Engineer: A phenylalanine sits between two prolines in a loop at the binding site of our target, a PemK/MazF family toxin from a type II toxin-antitoxin system in the Bacteroidota/Chlorobiota group. The design is a 75-residue minibinder.

Target: MKKGDIVIVPFPFTDLSSQKRRPACVLLNTKIDVVLAFISTKLYYEPAFSIRLNPSDENGLKRESIIRIDKIVTLDSELVIGKLGEISSNEILELNNKMISCYRLKNYNP

Starting design: GKVIPIKIDQEQLGDLIRSAEAAERNGIKTEQALRDGDLKGARKYYLRHNQARVEASLLFDELISDAKEQIAEAQ

How do they fit together?

Analyst: The structures and binding effects here are all computed from a model of the interface, and none is measured. That phenylalanine is target F11. The binder's second helix lies across its loop and the strands carrying target F38 and V73, while the first helix reaches target P12 and K20. Each round is compared with the baseline, the best design so far.

Engineer: What does N50F+D61E, both in the second helix, do?

Analyst: It ranks far worse and is discarded. Binder N50 only grazes target V73 and T74, while binder D61 forms salt bridges with target R68 and K71, near the like-charged D70. The variant has no reliable bound arrangement to inspect. A bulky ring or a longer acid might fit badly, but we can't tell which is responsible.

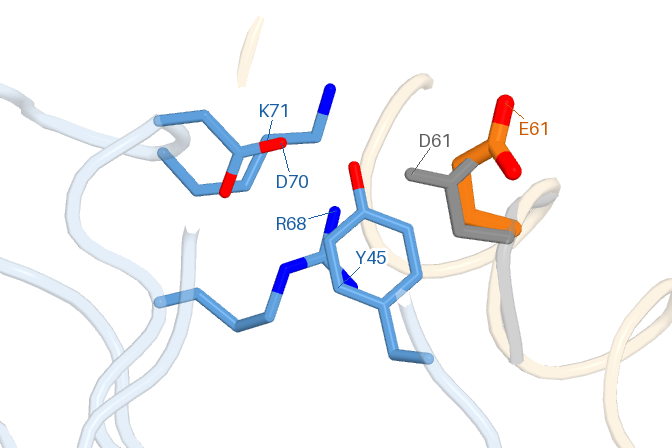
D61E beside target Y45, R68, D70 and K71, with the old side chain gray, the new one orange and target residues blue. Dashes in these pictures mark polar contacts in a single prediction; the text goes by what most predictions agree on, which may be fewer bonds.

Engineer: And Q51Y, in the same helix?

Analyst: Predicted affinity rises, and Y51 enters the baseline. The glutamine rests against target F13, V73 and L75. Tyrosine keeps those neighbors, reaches target F38 and hydrogen-bonds to the backbone of target P10, although binder L58 loses touch with target R22. A ring with a polar tip plausibly suits a greasy patch that has a backbone group available for bonding.

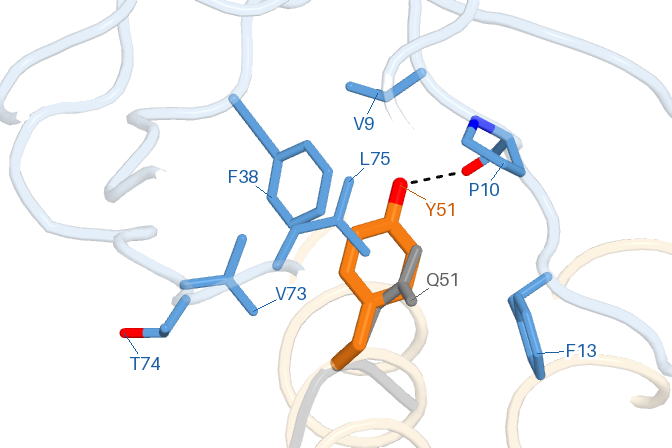
Q51Y among target P10, F13, F38, V73 and L75.

Engineer: How about E11V+A20L, in the first helix?

Analyst: The pair ranks better, so both changes carry forward. Binder E11 has a salt bridge with target K20, which valine merely brushes. Binder position 20 has no lasting contact as alanine or leucine. Binder L58 regains target R22, but the contacts don't really explain the gain, and this round can't divide the credit.

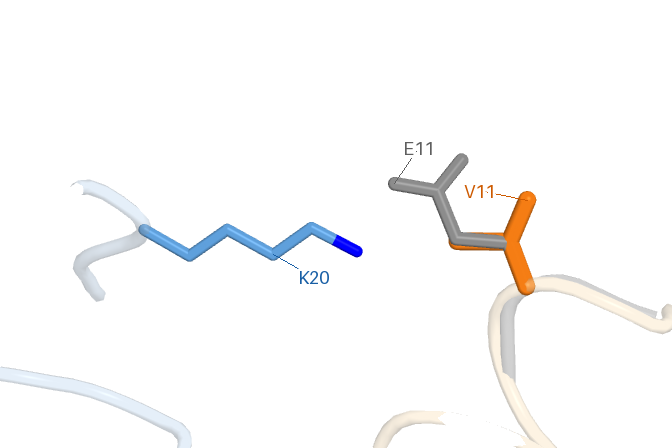
E11V next to target K20.

Engineer: What happens with E55M, in the second helix?

Analyst: Predicted binding is improved, and M55 joins the baseline. The glutamate lies against target F11, P12, F13 and F38, with a hydrogen bond to the F13 backbone. Methionine gives up F13, keeps the others and adds target R22. Nearby, binder D15 shifts from target P12 toward F11, F13 and K20. The likely lesson is that a flexible, nonpolar chain sits more comfortably among these rings than a charge, even at the price of a hydrogen bond.

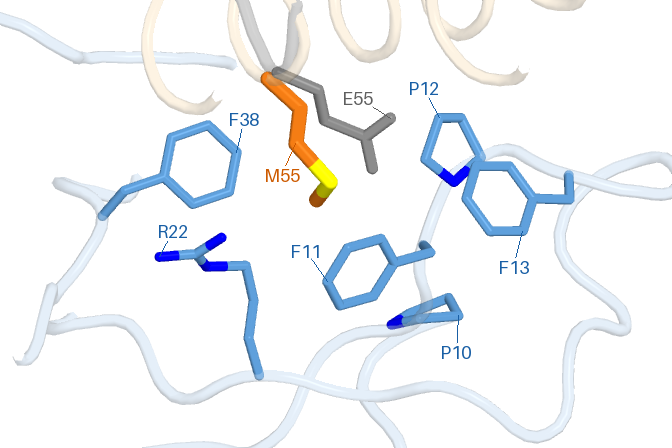
E55M with target F11, P12, F13, R22 and F38.

Engineer: Further along that helix, what about E62T?

Analyst: Predicted affinity falls sharply, so E62 stays. The glutamate forms a salt bridge with target R22, hydrogen-bonds to target S40 and leans on target K42. Threonine holds none of these. Binder L58, S65 and D66 also lose contacts, with target R22, Y44 and K42 respectively, which suggests that the long acid anchors this whole stretch.

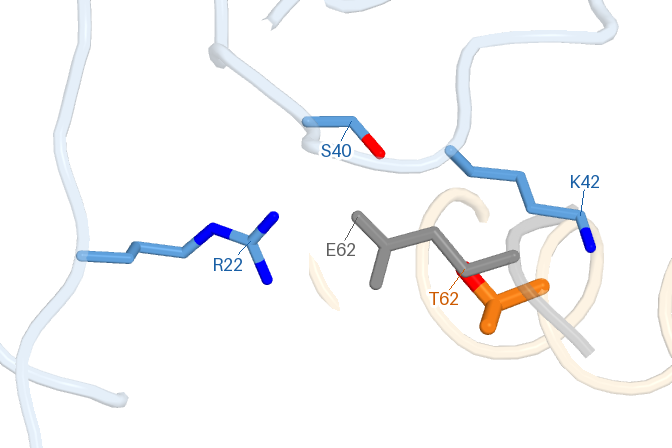
E62T near target R22, S40 and K42.

Engineer: Suppose V11E puts the original glutamate back?

Analyst: It ranks about the same, and the baseline keeps V11. The salt bridge with target K20 returns to no evident benefit, perhaps because water competes for both charges. That hints that A20L mattered more in the earlier pair, though it isn't tested alone.

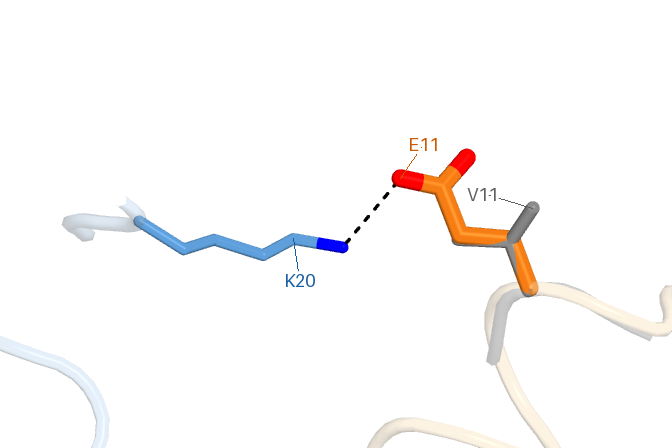
V11E beside target K20.

Engineer: Where does E62R+E69D, in the second helix, come out?

Analyst: It ranks worse and is dropped. Binder R62 still touches target K42 and hydrogen-bonds to target T41, but the links to target R22 and S40 disappear. Binder D69 gains a salt bridge with target K42, where E69 has no stable partner. Elsewhere, binder Y51, L58 and S65 lose contacts. A positive charge near target R22 and K42 is a plausible cause, but the two changes aren't separated.

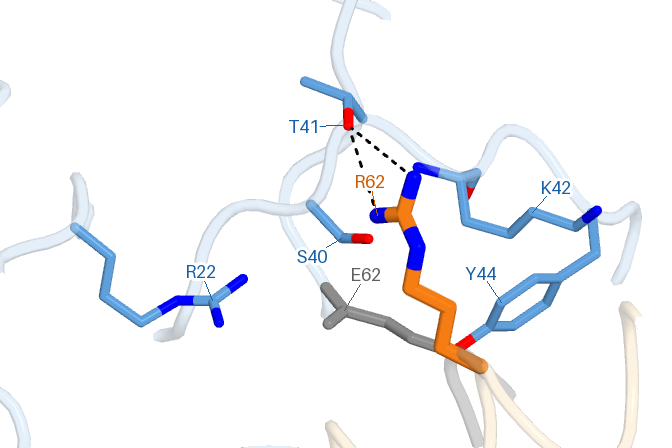
E62R with target R22, S40, T41, K42 and Y44.

Engineer: What of V11E+E73K, one change in each helix?

Analyst: Predicted binding is essentially unchanged, and neither is kept. Binder E11 again pairs with target K20. Binder position 73, near the chain's end, doesn't engage the target with either charge, which may be why the reversal is tolerated.

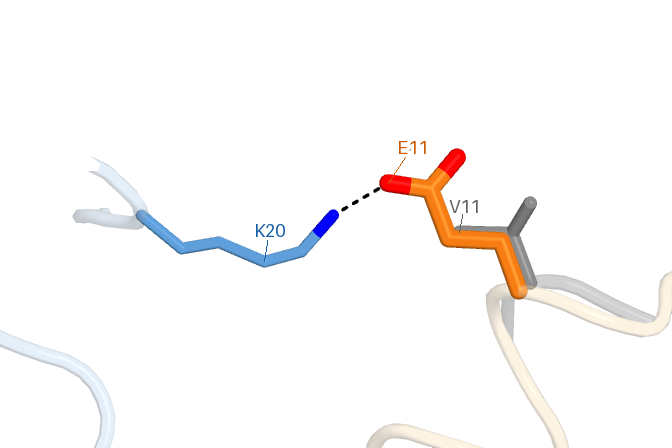
V11E and target K20.

Engineer: Does L16Q, in the first helix, alter anything?

Analyst: The ranking hardly moves, so the baseline stands. Neither leucine nor glutamine at binder position 16 has a consistent contact with the target, so making it polar seems to cost the interface little.

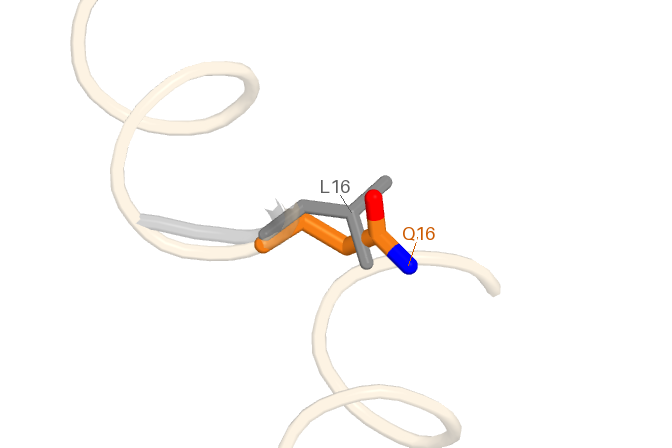
L16Q, with no target residue close enough to draw.

Engineer: And G14S, close by?

Analyst: It ranks level with the baseline and isn't adopted. Neither residue makes a lasting target contact. Further off, binder E69 picks up target Y44 and binder L58 lets go of target R22, with no clear net effect.

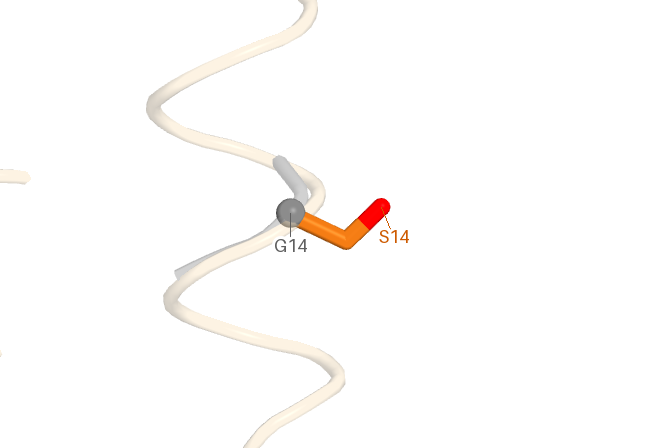
G14S, with no target residue near enough to show.

Engineer: How does G27A, also in the first helix, fare?

Analyst: Predicted affinity holds steady, and G27 remains. Alanine generally favors a helix more than glycine does, but neither engages the target here, and any added stability doesn't show in the ranking.

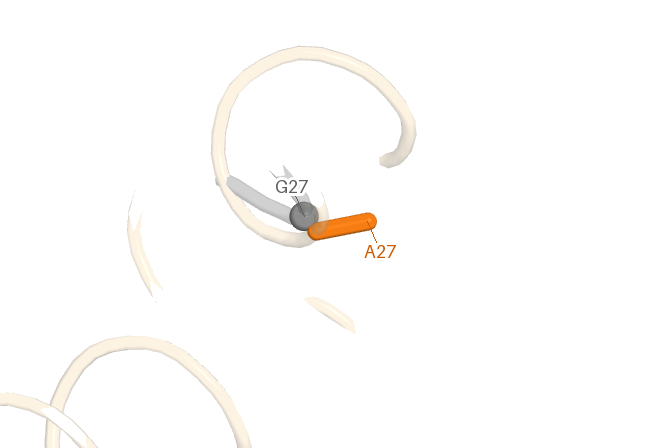
G27A, with no target residue within drawing range.

Engineer: What does L59A do in the second helix?

Analyst: Predicted binding is greatly reduced, so the leucine stays. Binder L59 presses against target F11, which alanine scarcely reaches. Binder D15 and R18 lose target F13, and binder R48 swings from target L16 to F13, E78 and L79. I infer that the leucine's bulk helps seat the phenylalanine loop, so removing it disturbs contacts on both helices.

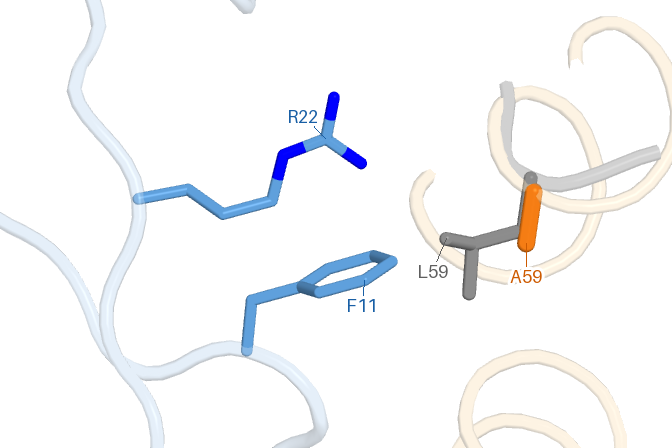
L59A beside target F11 and R22.

Engineer: What about V11E+S65A, one in each helix?

Analyst: There's no real change in rank, and neither carries forward. Binder E11 restores the salt bridge to target K20. Binder S65 hydrogen-bonds to the backbone of target Y44, whereas alanine only skims K42 and Y44. That bond looks dispensable, at least in this pairing.

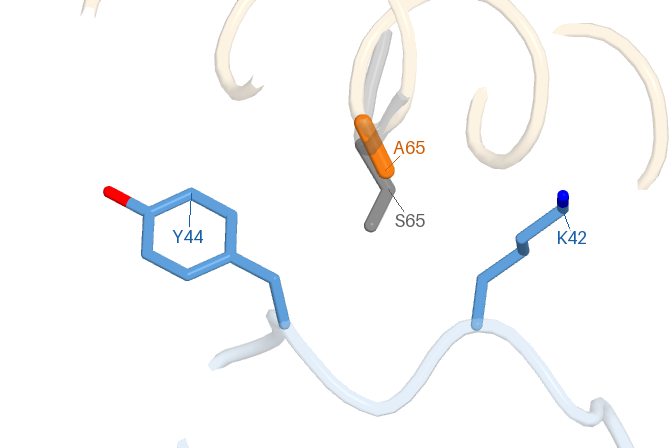
S65A near target K42 and Y44.

Engineer: And Q12D, in the first helix?

Analyst: Predicted affinity stays about where it is, as does the baseline. Both side chains only graze target K42, so the added negative charge apparently finds no firm partner. Binder E69 gains target Y44 while binder L58 loses target R22.

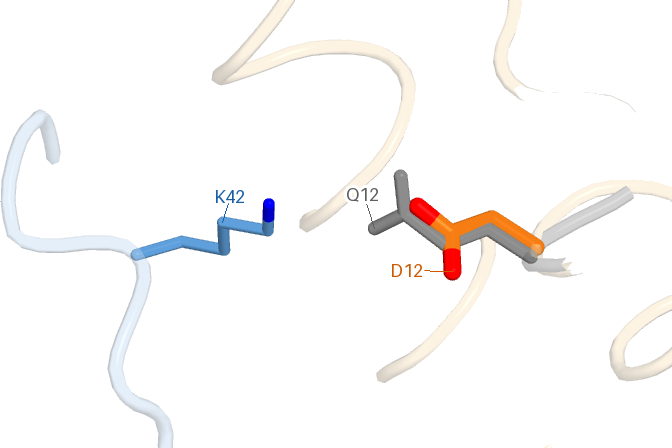
Q12D next to target K42.

Engineer: What if we combine G27A+S65A?

Analyst: The combination ranks much like the baseline and is set aside. Binder position 27 still has no regular contact. Binder A65 rests against target Y44 in place of the serine's hydrogen bond, again suggesting that a small side chain suffices with or without a hydroxyl.

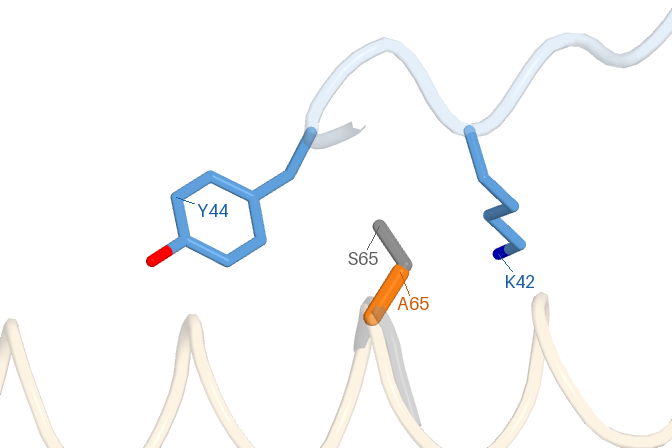
S65A with target K42 and Y44.

Engineer: How does D15N+Y51H, spanning both helices, do?

Analyst: Predicted affinity falls, so D15 and Y51 stay. Binder N15 keeps target F11 and F13 but loses the aspartate's salt bridge with target K20. Binder H51 retains the hydrogen bond to the target P10 backbone and touches P12 and L75, yet loses V9, L16, F38 and V73, all of which tyrosine covers in this baseline. The smaller, more polar ring may underfill the patch, but the missing charge could also be responsible.

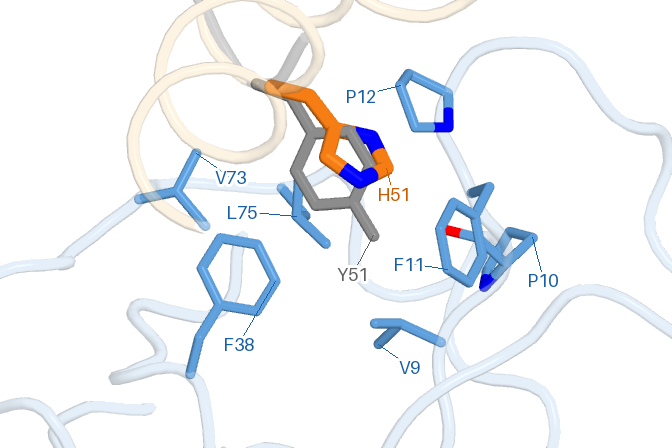
Y51H among target V9, P10, P12, F38, V73 and L75.

Engineer: What comes of E62S?

Analyst: It ranks worse, leaving E62 in place. Serine still touches target K42 but loses R22 and S40. Binder L58 also loses target R22, and binder S65 and K68 lose target Y44. Serine, threonine and arginine all lack the acid that links R22 and S40, which may be their shared problem. The contacts don't settle why threonine fares worst.

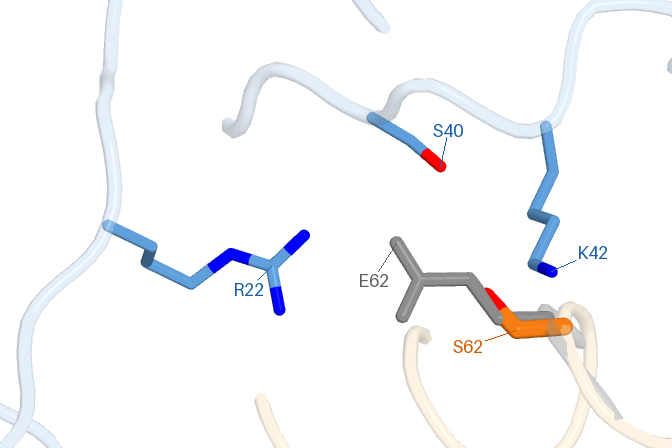
E62S near target R22, S40 and K42.

Engineer: And V11E+Q32E, both in the first helix?

Analyst: Predicted binding is effectively unchanged, so neither is retained. Binder E11 bridges to target K20 once more, binder position 32 has no settled contact as amide or acid, and binder L58 slips off target R22.

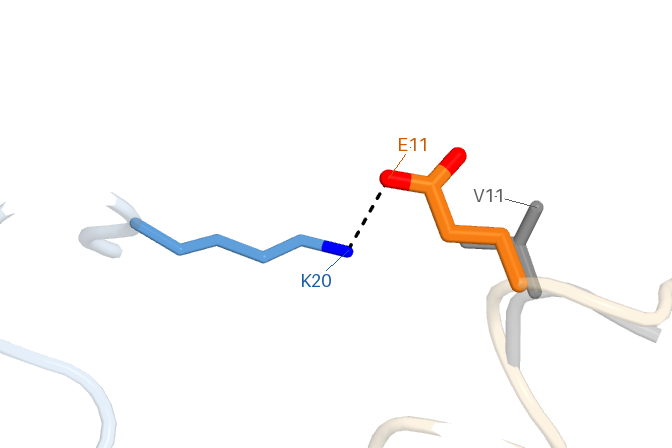
V11E alongside target K20.

Engineer: Which design comes out best overall?

Analyst: The one carrying E11V+A20L+Q51Y+E55M. It ranks far better than the start, and its interface is predicted with confidence.

Final design: GKVIPIKIDQVQLGDLIRSLEAAERNGIKTEQALRDGDLKGARKYYLRHNYARVMASLLFDELISDAKEQIAEAQ

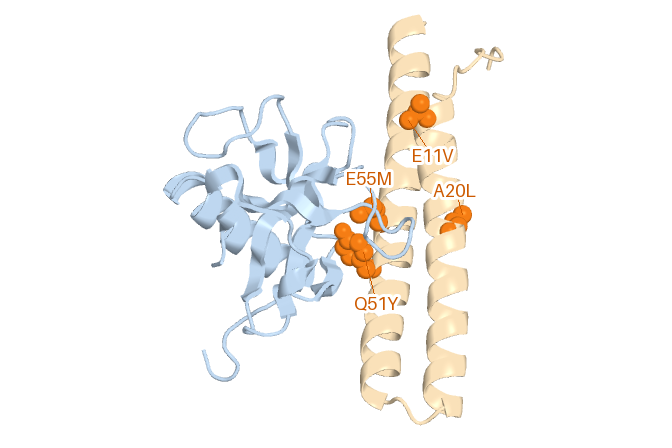
The whole final complex, with the target pale blue, the binder pale orange and side chains that differ from the start as orange spheres.

Engineer: So what does this target want from a binder?

Analyst: The predictions favor a helix with a nonpolar center and acids further along. At binder position 51 they favor tyrosine, covering the patch around target F38 and V73 and bonding to the P10 backbone. Position 55 does better with methionine than glutamate, and 59 needs bulk, such as leucine, against target F11. Binder V54 and L58 complete that surface, though neither is varied.

At binder position 62, the predictions favor glutamate, reaching target R22 and S40. Binder D61, facing target R68 and K71, and binder D15, facing target K20, are prudent to keep, though each is changed only in a pair. Binder positions 11, 12, 14, 16, 27, 32, 65 and 73 tolerate the changes tried.

The predictions argue against shrinking 59, returning the acid to 55, removing it from 62, or pairing N50F+D61E or D15N+Y51H. An extra salt bridge, like that from binder position 11, doesn't necessarily raise predicted affinity.